# Side-chain swaps in a minibinder against CpxP

The starting design was a 66-residue minibinder, two helices joined by a loop, set against the periplasmic protein CpxP. All structures and binding outcomes here were computed from models rather than measured.

Target sequence: MKFNQFLASVMVLTMISTTALARSPGREARHKGDEILPMEKHFNPEKMKELGLTDEQSAKLKSLRESKKAEFEKLREEMKEARHKFKQMIRSNASREEVQKAFQLMFAKKEQLAQGRLQSILDARDLLTEEQKVKLFSQGK

Starting binder: SATTEEILEAVQRMNDAMDDVADFAFEIMDRGGKDGGMTDKDDKKLDKLIDAADDARDEIMNLLLA

A model of the two together, with the target as the first chain:
């Protein structure tokens, strides 16, 4: 199984385990997951210079980052709304079933964001040569 | 790189963290009362548990990307 297929399998298993529990979440905009895209950690300007990115690679990476930004902002707002709704269901004495559904929706939104972040890292990695990939991951340790 | 066993253990820790969120939510609801039983202290603790589940998910991703 290729690494990408393994990652997809683990994410599916996580989703299946979550939905089987009949329990559930959300995230504030300023929490750890909202502040840092994994791509930003690995692709800051200093690391880009160390990798020897061409002007073309740098432009493509910037374009990729910008194209994903609006999508992630929307998903983060949806996660905040889902978290708020989950807590409001509790505060309003909603049924256990309604609270469980709000829980499951909240985790589904977190999974969507996680998958999008992973895809962004993989898309950025595909812009690199094999030598650059080795440099990036060894320096990130 | 992470072994299959390490990854499966991280998935279990994420599932456990999610159980903690649900258990606390229903503990609040079982008490009942004003605002469905949720005090401001409970609201903050619920956020901490949700954040812990998110951190557990990040751990899985870090293991897969390492």
């Amino acid at each position: 199984m290729k690494f990408n297929q393994f990652l997809a399998s683990v994410m599916v298993l996580t989703m299946i385990s979550t939905t089987a529990l009949a329990r559930s979440p959300g995230r504030e905009a300023r929490h750890k997951g909202d502040e840092i895209l994994p791509m930003e950690k690995h692709f800051n300007p200093e690391k880009m210079k160390e990798l020897g990115l061409t002007d073309e690679q740098s432009a493509k990476l910037k374009s990729l980052r910008e194209s994903k930004k609006a999508e992630f902002e929307k998903l983060r707002e949806e996660m905040k709304e889902a978290r708020h709704k989950f807590k409001q269901m509790i505060r309003s004495n909603a049924s256990r079933e309604e609270v469980q559904k709000a829980f499951q929706l909240m985790f589904a939104k977190k999974e969507q964001l996680a998958q999008g972040r992973l895809q962004s890292i993989l898309d950025a990695r595909d812009l690199l040569t094999e030598e650059q990939k080795v440099k990036l991951f060894s320096q990130g340790k | 790189s992470a072994t299959t066993e390490e990854i499966l253990e991280a998935v279990q820790r994420m599932n456990d963290a999610m159980d903690d969120v649900a258990d606390f939510a229903f503990e609040i609801m079982d008490r009942g009362g004003k605002d469905g039983g949720m005090t401001d202290k409970d609201d903050k603790k619920l956020d901490k548990l949700i954040d812990a589940a998110d951190d557990a998910r990040d751990e899985i991703m870090n293991l897969l990307l390492a």

The binder's first helix lay across target Phe86, Val99, Phe103 and Phe107, and its loop reached target Ile90 and Arg91. The second helix paired aspartates with target Arg83, Lys87 and Lys110, then continued toward target Leu118 and Ile121. Each candidate was made from, and compared with, the best design so far, called the baseline.

## 1. Met38Asp

In the binder's loop, Met38 rested against target Lys87, Ile90 and Arg91. With aspartate there, the binder was predicted to underperform the baseline.

No reliable pose emerged. An acid might seem suited to these basic neighbors, but methionine probably mattered for covering Ile90 and the hydrocarbon stems of the charged residues.

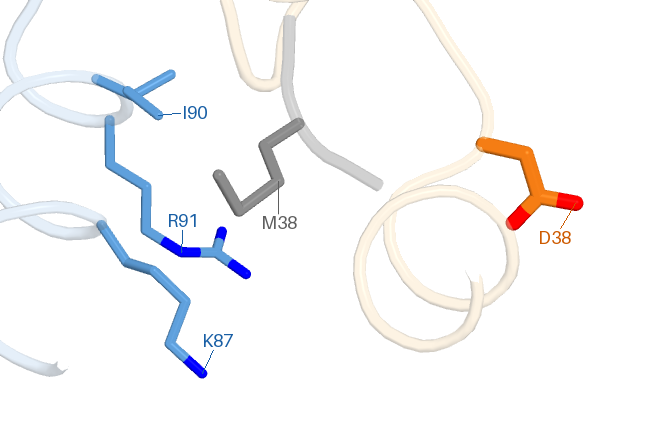
Met38Asp laid onto the earlier pose, with the old side chain gray, the new one orange, and target Lys87, Ile90 and Arg91 blue. Dashes in these pictures mark polar contacts in a single prediction; some don't hold up in repeat predictions, and the text doesn't count them.

## 2. Leu64Asp

Binder Leu64, near the end of the second helix, only grazed target Phe6 and Val10. Next to the baseline, the Leu64Asp variant was predicted to bind worse.

It could not be placed with confidence. Such faint original contacts explain little, though a charge may have been unwelcome near nonpolar surface.

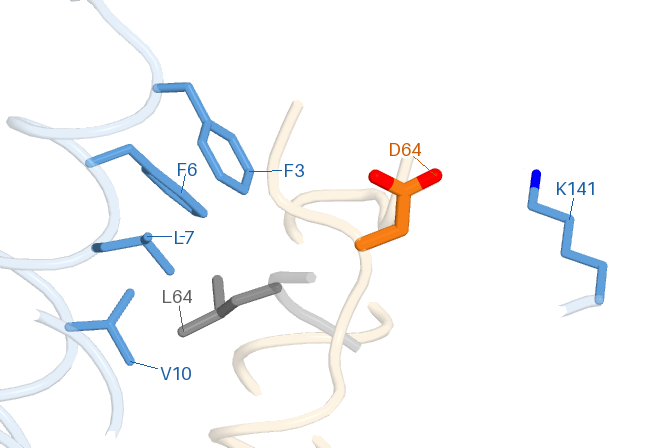
Leu64Asp laid onto the earlier pose, with target Phe3, Phe6, Leu7 and Val10.

## 3. Met29Leu

Late in the first helix, binder Met29 leaned on target Ile90 and Val99. The Met29Leu variant was expected to bind more tightly than the baseline, and the swap was carried forward.

In a shifted pose, leucine met target Asn93, Arg96 and Val99, while binder Ile28 took up target Ile90 and binder Asn15 reached target Ser17. The branched, less flexible side chain may have seated this end of the helix better.

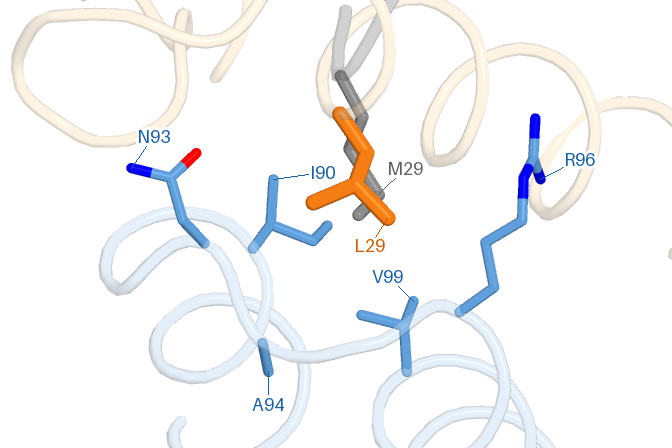
Met29Leu among target Ile90, Asn93, Arg96 and Val99.

## 4. Met18Arg

Binder Met18, midway along the first helix, lay against target Phe103 and Phe107. Modelled in complex, the Met18Arg variant appeared to be a far stronger binder, and it became the baseline.

Arginine kept only the Phe107 contact, the pose moved, and binder Asn15 left target Ser17. Arginine can lie along an aromatic ring while keeping its charged tip hydrated, which may have helped, but the contacts did not explain so large a gain.

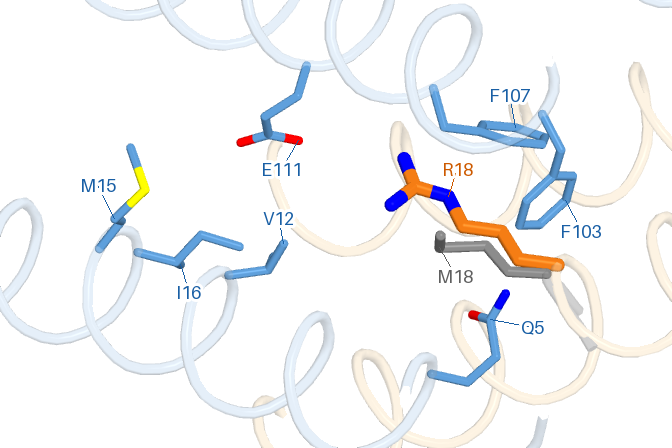
Met18Arg with target Val12, Met15, Phe103, Phe107 and Glu111.

## 5. Asp58Leu

In the baseline, Asp58 on the binder's second helix only brushed target Arg117. The computed verdict on Asp58Leu was essentially unchanged binding, so the baseline stood.

Leucine found target Leu37 as the pose shifted, and binder Arg57 met target Lys110. Added contacts evidently did not guarantee a better interface.

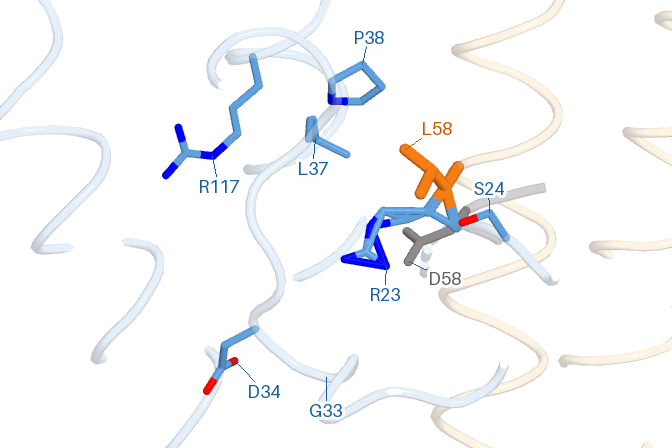
Asp58Leu with target Asp34, Leu37, Pro38 and Arg117.

## 6. Asp35Asn

Asp35, in the binder's loop, formed a salt bridge with target Arg91. With asparagine, similar in shape but neutral, the binder was predicted to perform like the baseline, and the swap was not kept.

Asn35 only skimmed target Ile90 and Arg91. The bridge seemed dispensable, perhaps because binder Asp43 also paired with that arginine.

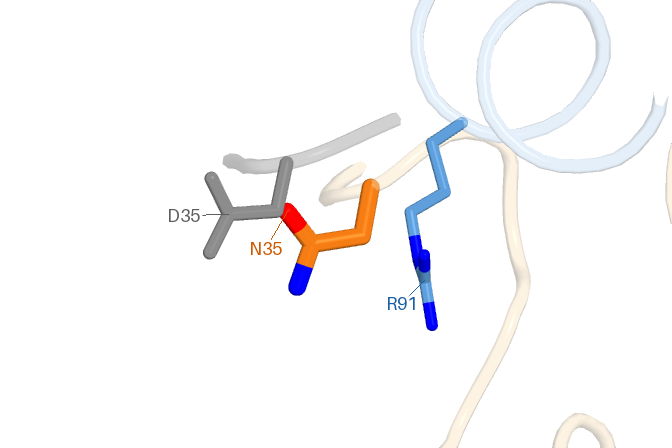
Asp35Asn beside target Arg91.

## 7. Leu65Phe

At the tip of the second helix, binder Leu65 touched target Ile121. Next to the baseline, the Leu65Phe variant was predicted to bind worse.

The ring reached target His42, Leu118 and Ile121. The pose shifted, bringing binder Arg18 and Arg57 onto target Phe103 and Lys110, respectively, but taking binder Met61 off target Ala114. The extra bulk may have disturbed the neighboring fit.

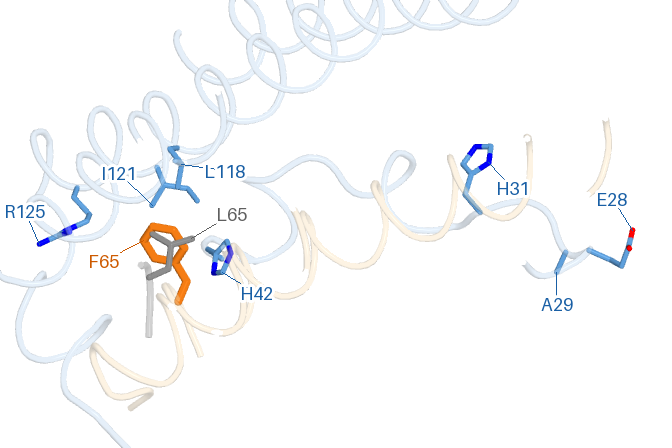
Leu65Phe with target His42, Leu118, Ile121 and Arg125.

## 8. Met38Trp, Asp43Trp and Leu64Tyr

Binder Met38 covered target Ile90 and Arg91. On the second helix, binder Asp43 formed salt bridges with target Lys87 and Arg91, while binder Leu64 had no lasting partner. The variant with all three aromatic swaps was expected to bind about as well as the baseline, which stayed.

Both tryptophans lay on target Ile90 and Arg91, Trp43 also met target Lys87, and the tyrosine reached target Leu118. The salt bridges of binder Asp35 and Asp43 vanished, as did backbone hydrogen bonds from binder Gly33 and Gly36. New packing plausibly offset lost polar contacts.

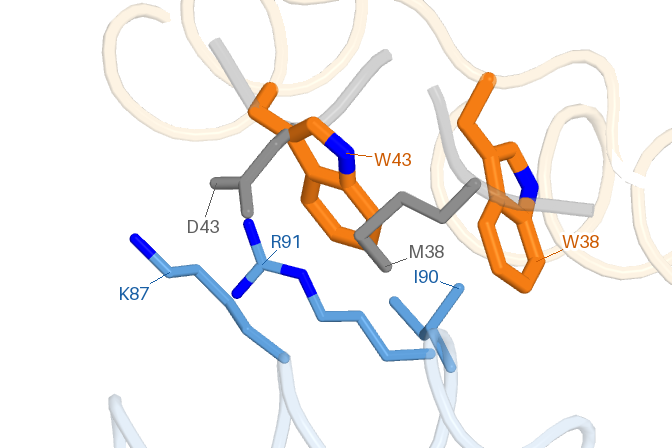
Asp43Trp and Met38Trp with target Lys87, Ile90 and Arg91.

## 9. Arg18Tyr

Binder Arg18 rested on target Phe107. Modelled with the target, the Arg18Tyr variant seemed a far weaker binder.

No dependable pose was found. Pairing one ring with another sounds attractive, but this site may have needed arginine's flexibility or charge.

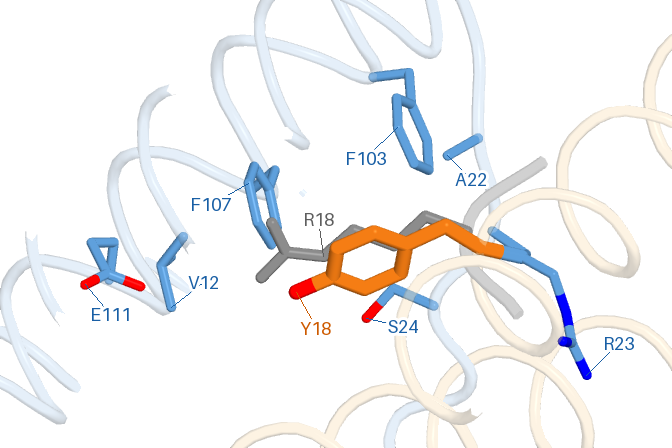
Arg18Tyr with target Phe103, Phe107 and Glu111.

## 10. Asp58Asn

Binder Asp58 still made only glancing contact with target Arg117. The predicted verdict on Asp58Asn was little change in binding, and aspartate was retained.

Asparagine held no persistent contact, although the shifted pose let binder Asp20 pair with target Arg27. Together with the leucine result, this suggested that the charge at position 58 contributed little in this baseline.

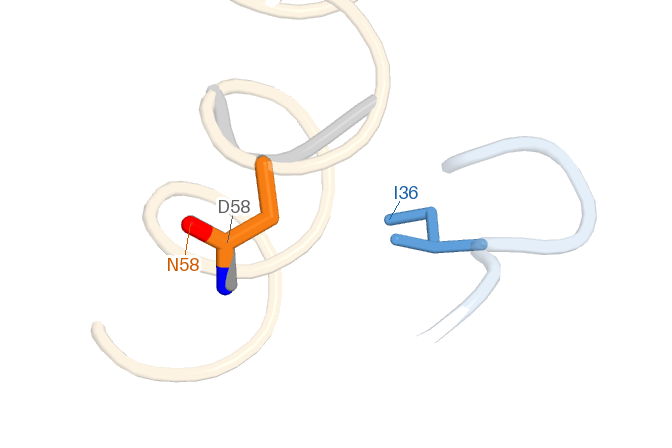
Asp58Asn near target Ile36, with the old binder laid onto the new pose.

## 11. Leu64Val

Binder Leu64 had no consistent contact with the target. With the smaller valine, the binder was predicted to perform like the baseline, which remained in place.

Valine found no steady partner either. Given the earlier aspartate result, the position seemed more tolerant of a change in size than of a negative charge.

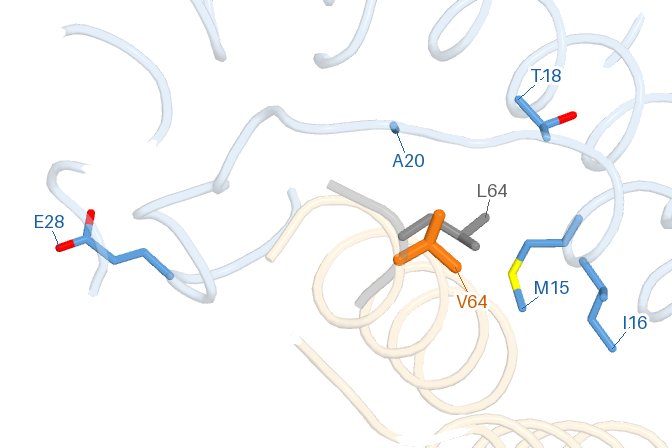
Leu64Val with target Met15, Ile16, Thr18 and Ala20.

## 12. Arg18Phe

This swap put a purely nonpolar ring where binder Arg18 met target Phe107. Next to the baseline, the variant was predicted to bind far worse.

Its placement was uncertain, as with tyrosine. Tyrosine's hydroxyl was therefore unlikely to have been the problem, leaving the rigid ring or the missing charge as likelier causes.

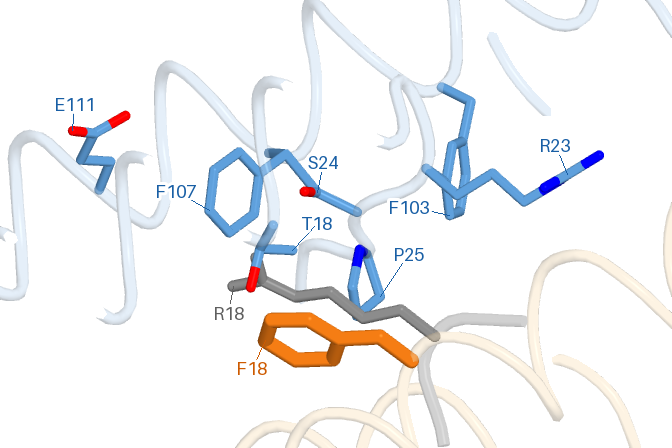
Arg18Phe with target Arg23, Phe103, Phe107 and Glu111.

## 13. Ala22Ile, Leu29Ala and Met38Lys

On the binder's first helix, Ala22 touched target Phe103, and Leu29 met target Asn93, Arg96 and Val99. Binder Met38 lay over target Ile90 and Arg91. The triple variant was expected to bind far less tightly than the baseline.

Isoleucine kept the Phe103 contact and binder Ala25 gained target Ile90, but Ala29 lost leucine's partners. Lysine left Ile90 and put its positive charge close to target Arg91. Lost packing and repulsion were both plausible causes, though their shares could not be separated.

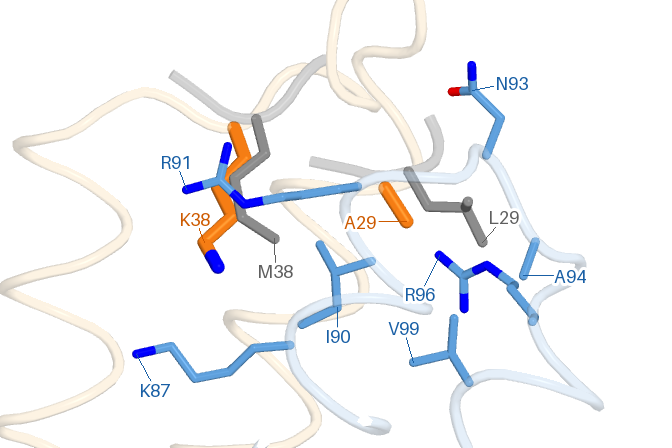
Leu29Ala and Met38Lys with target Ile90, Arg91, Asn93, Arg96 and Val99.

## 14. Met38Trp, Asn62Ser and Leu64Trp

Binder Met38 contacted target Ile90 and Arg91, whereas Asn62 and Leu64, late in the binder's second helix, lacked stable partners. Modelled in complex, this variant seemed no different as a binder and was set aside.

Trp38 kept methionine's partners and added target Lys87, Ser62 grazed target His42, and Trp64 spread over target Asn4, Gln5, Ala8 and Leu118. As in candidate 8, the loop lost its backbone hydrogen bonds and the Asp35 salt bridge. The shared Trp38 may have displaced the loop, cancelling any benefit from added packing.

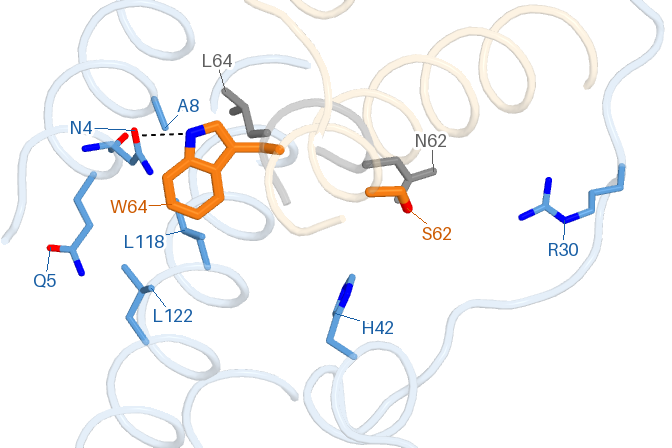
Leu64Trp and Asn62Ser with target Asn4, Gln5, Ala8, His42 and Leu118.

## 15. Leu63Phe

Leu63, on the binder's second helix, made no sustained target contact. The computed verdict on Leu63Phe was about the same binding, and leucine stayed.

The ring was likewise unengaged, probably because it lay outside the interface. A shift in pose brought binder Ile7 onto target Val12 without evident benefit.

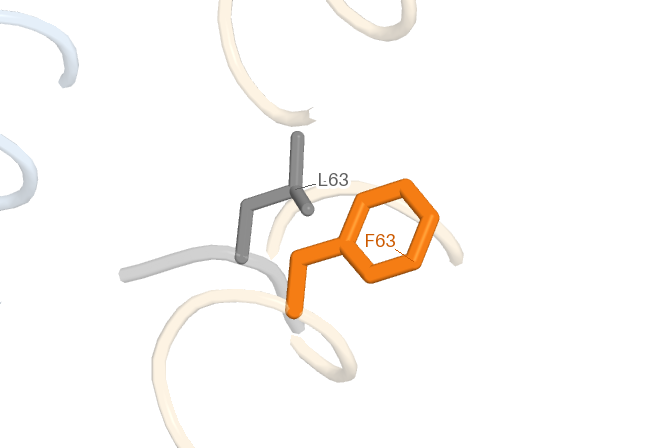
Leu63Phe, with no target residue close enough to draw.

## 16. Ala22Gln, Asp54Asn and Met61Thr

Binder Ala22 sat against target Phe103. On the binder's second helix, Asp54 formed a salt bridge with target Lys110, and Met61 lay across target Ala114, Arg117 and Leu118. With all three swaps, the binder was predicted to outperform the baseline and replaced it.

Gln22 stayed on Phe103, Asn54 touched Lys110 without the bridge, and Thr61 kept only Leu118. In the new pose, binder Met38, Ile50 and Arg57 gained target Lys87, Phe107 and Lys110, respectively, while binder Phe26 left target Gln100. The benefit may have come from this reseating, and no single swap could be credited.

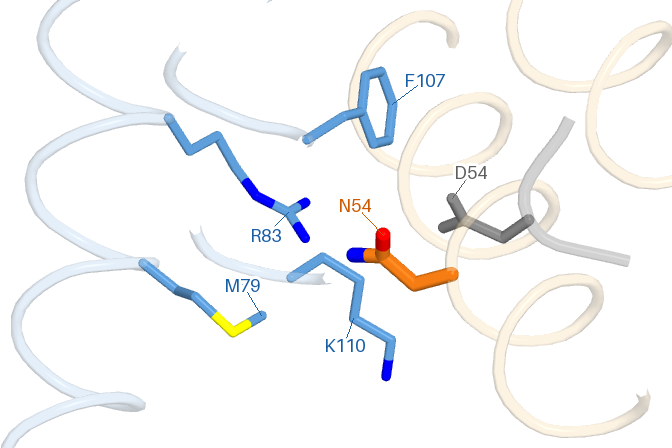
Asp54Asn with target Met79, Arg83, Phe107 and Lys110.

## 17. Ile50Gln

Binder Ile50, in the second helix, nestled among target Arg83, Phe86, Met106 and Phe107. Next to the baseline, the Ile50Gln variant was predicted to bind worse.

Glutamine kept Arg83 and Met106 and hydrogen-bonded to the arginine, which also gained a backbone hydrogen bond with binder Asp47. Contact with both rings was lost, however, and the polar bonds apparently did not repay that nonpolar packing.

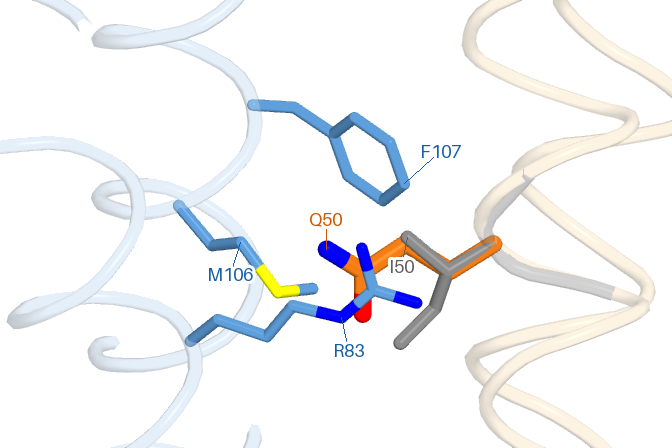
Ile50Gln with target Arg83, Met106 and Phe107, the old binder laid onto the new pose.

## 18. Phe26Tyr

On the first helix, binder Phe26 pressed against target Arg96 and Val99. The Phe26Tyr variant was expected to bind as well as the baseline, and it was not adopted.

Tyrosine kept Arg96, lost Val99 and hydrogen-bonded to target Gln100, as did binder Gln22. The shifted pose also brought binder Asp58 near the like charge of target Asp34. Gains and costs may have balanced.

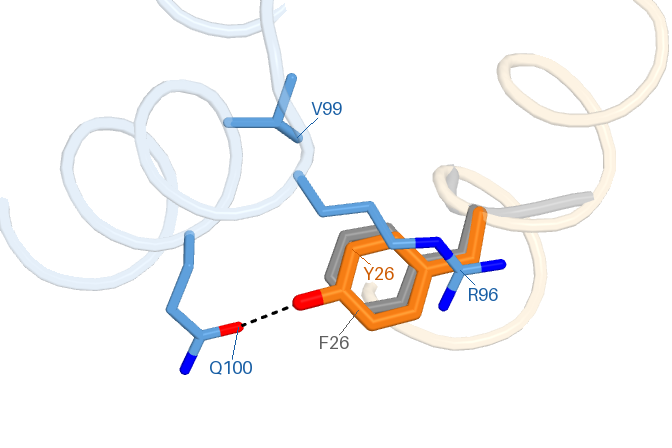
Phe26Tyr with target Arg96, Val99 and Gln100, the old binder laid onto the new pose.

## 19. Ile28Val, Ile50Gln and Leu65Met

Binder Ile28, on the first helix, touched target Ile90. Binder Ile50 met target Arg83, Phe86, Met106 and Phe107, and binder Leu65 met target Leu118 and Ile121. The predicted verdict on the three swaps was greatly reduced binding.

No trustworthy pose remained to inspect. Ile50Gln had been unfavorable alone, and altering two more nonpolar contacts probably compounded the loss.

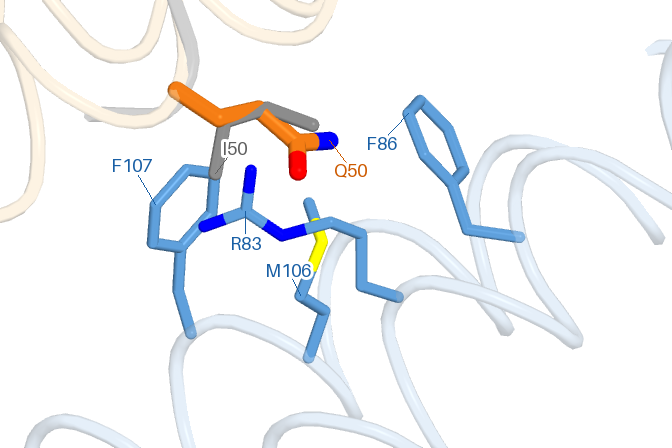
Ile50Gln laid onto the earlier pose, with target Arg83, Phe86, Met106 and Phe107.

## What this target wants from a binder

The best design was candidate 16, carrying Met18Arg, Ala22Gln, Met29Leu, Asp54Asn and Met61Thr. It was predicted to bind far better than the start, with a confidently modelled interface.

Final binder: SATTEEILEAVQRMNDARDDVQDFAFEILDRGGKDGGMTDKDDKKLDKLIDAANDARDEITNLLLA

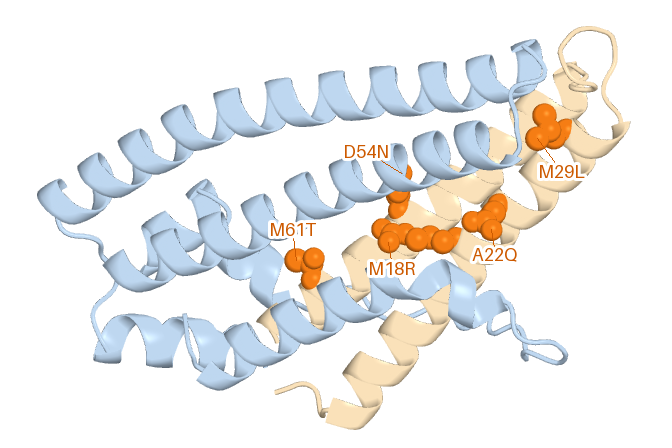
The final complex, with the target pale blue, the binder pale orange and side chains that differ from the start as orange spheres.

The predictions favored arginine at binder position 18, against target Phe107, and nonpolar isoleucine at 50, against target Phe86, Met106 and Phe107. They preferred leucine at 29, beside target Val99, and at 65, beside target Leu118 and Ile121. Position 38 suited a sizeable uncharged side chain over target Ile90. Binder Gln22, Asn54 and Thr61 were supported only as a set.

Around this core, binder Asp43, Asp47 and Asp51 complemented the basic patch of target Arg83, Lys87 and Arg91, though none was tested alone. Single swaps at binder positions 26, 35, 58 and 63 made little predicted difference.

The predictions argued against aromatic rings at 18 and 65, glutamine at 50, aspartate at 38 or 64, and probably lysine at 38 or alanine at 29. Overall, they favored preserving well-fitted packing over adding bulk or hydrogen bonds at its expense.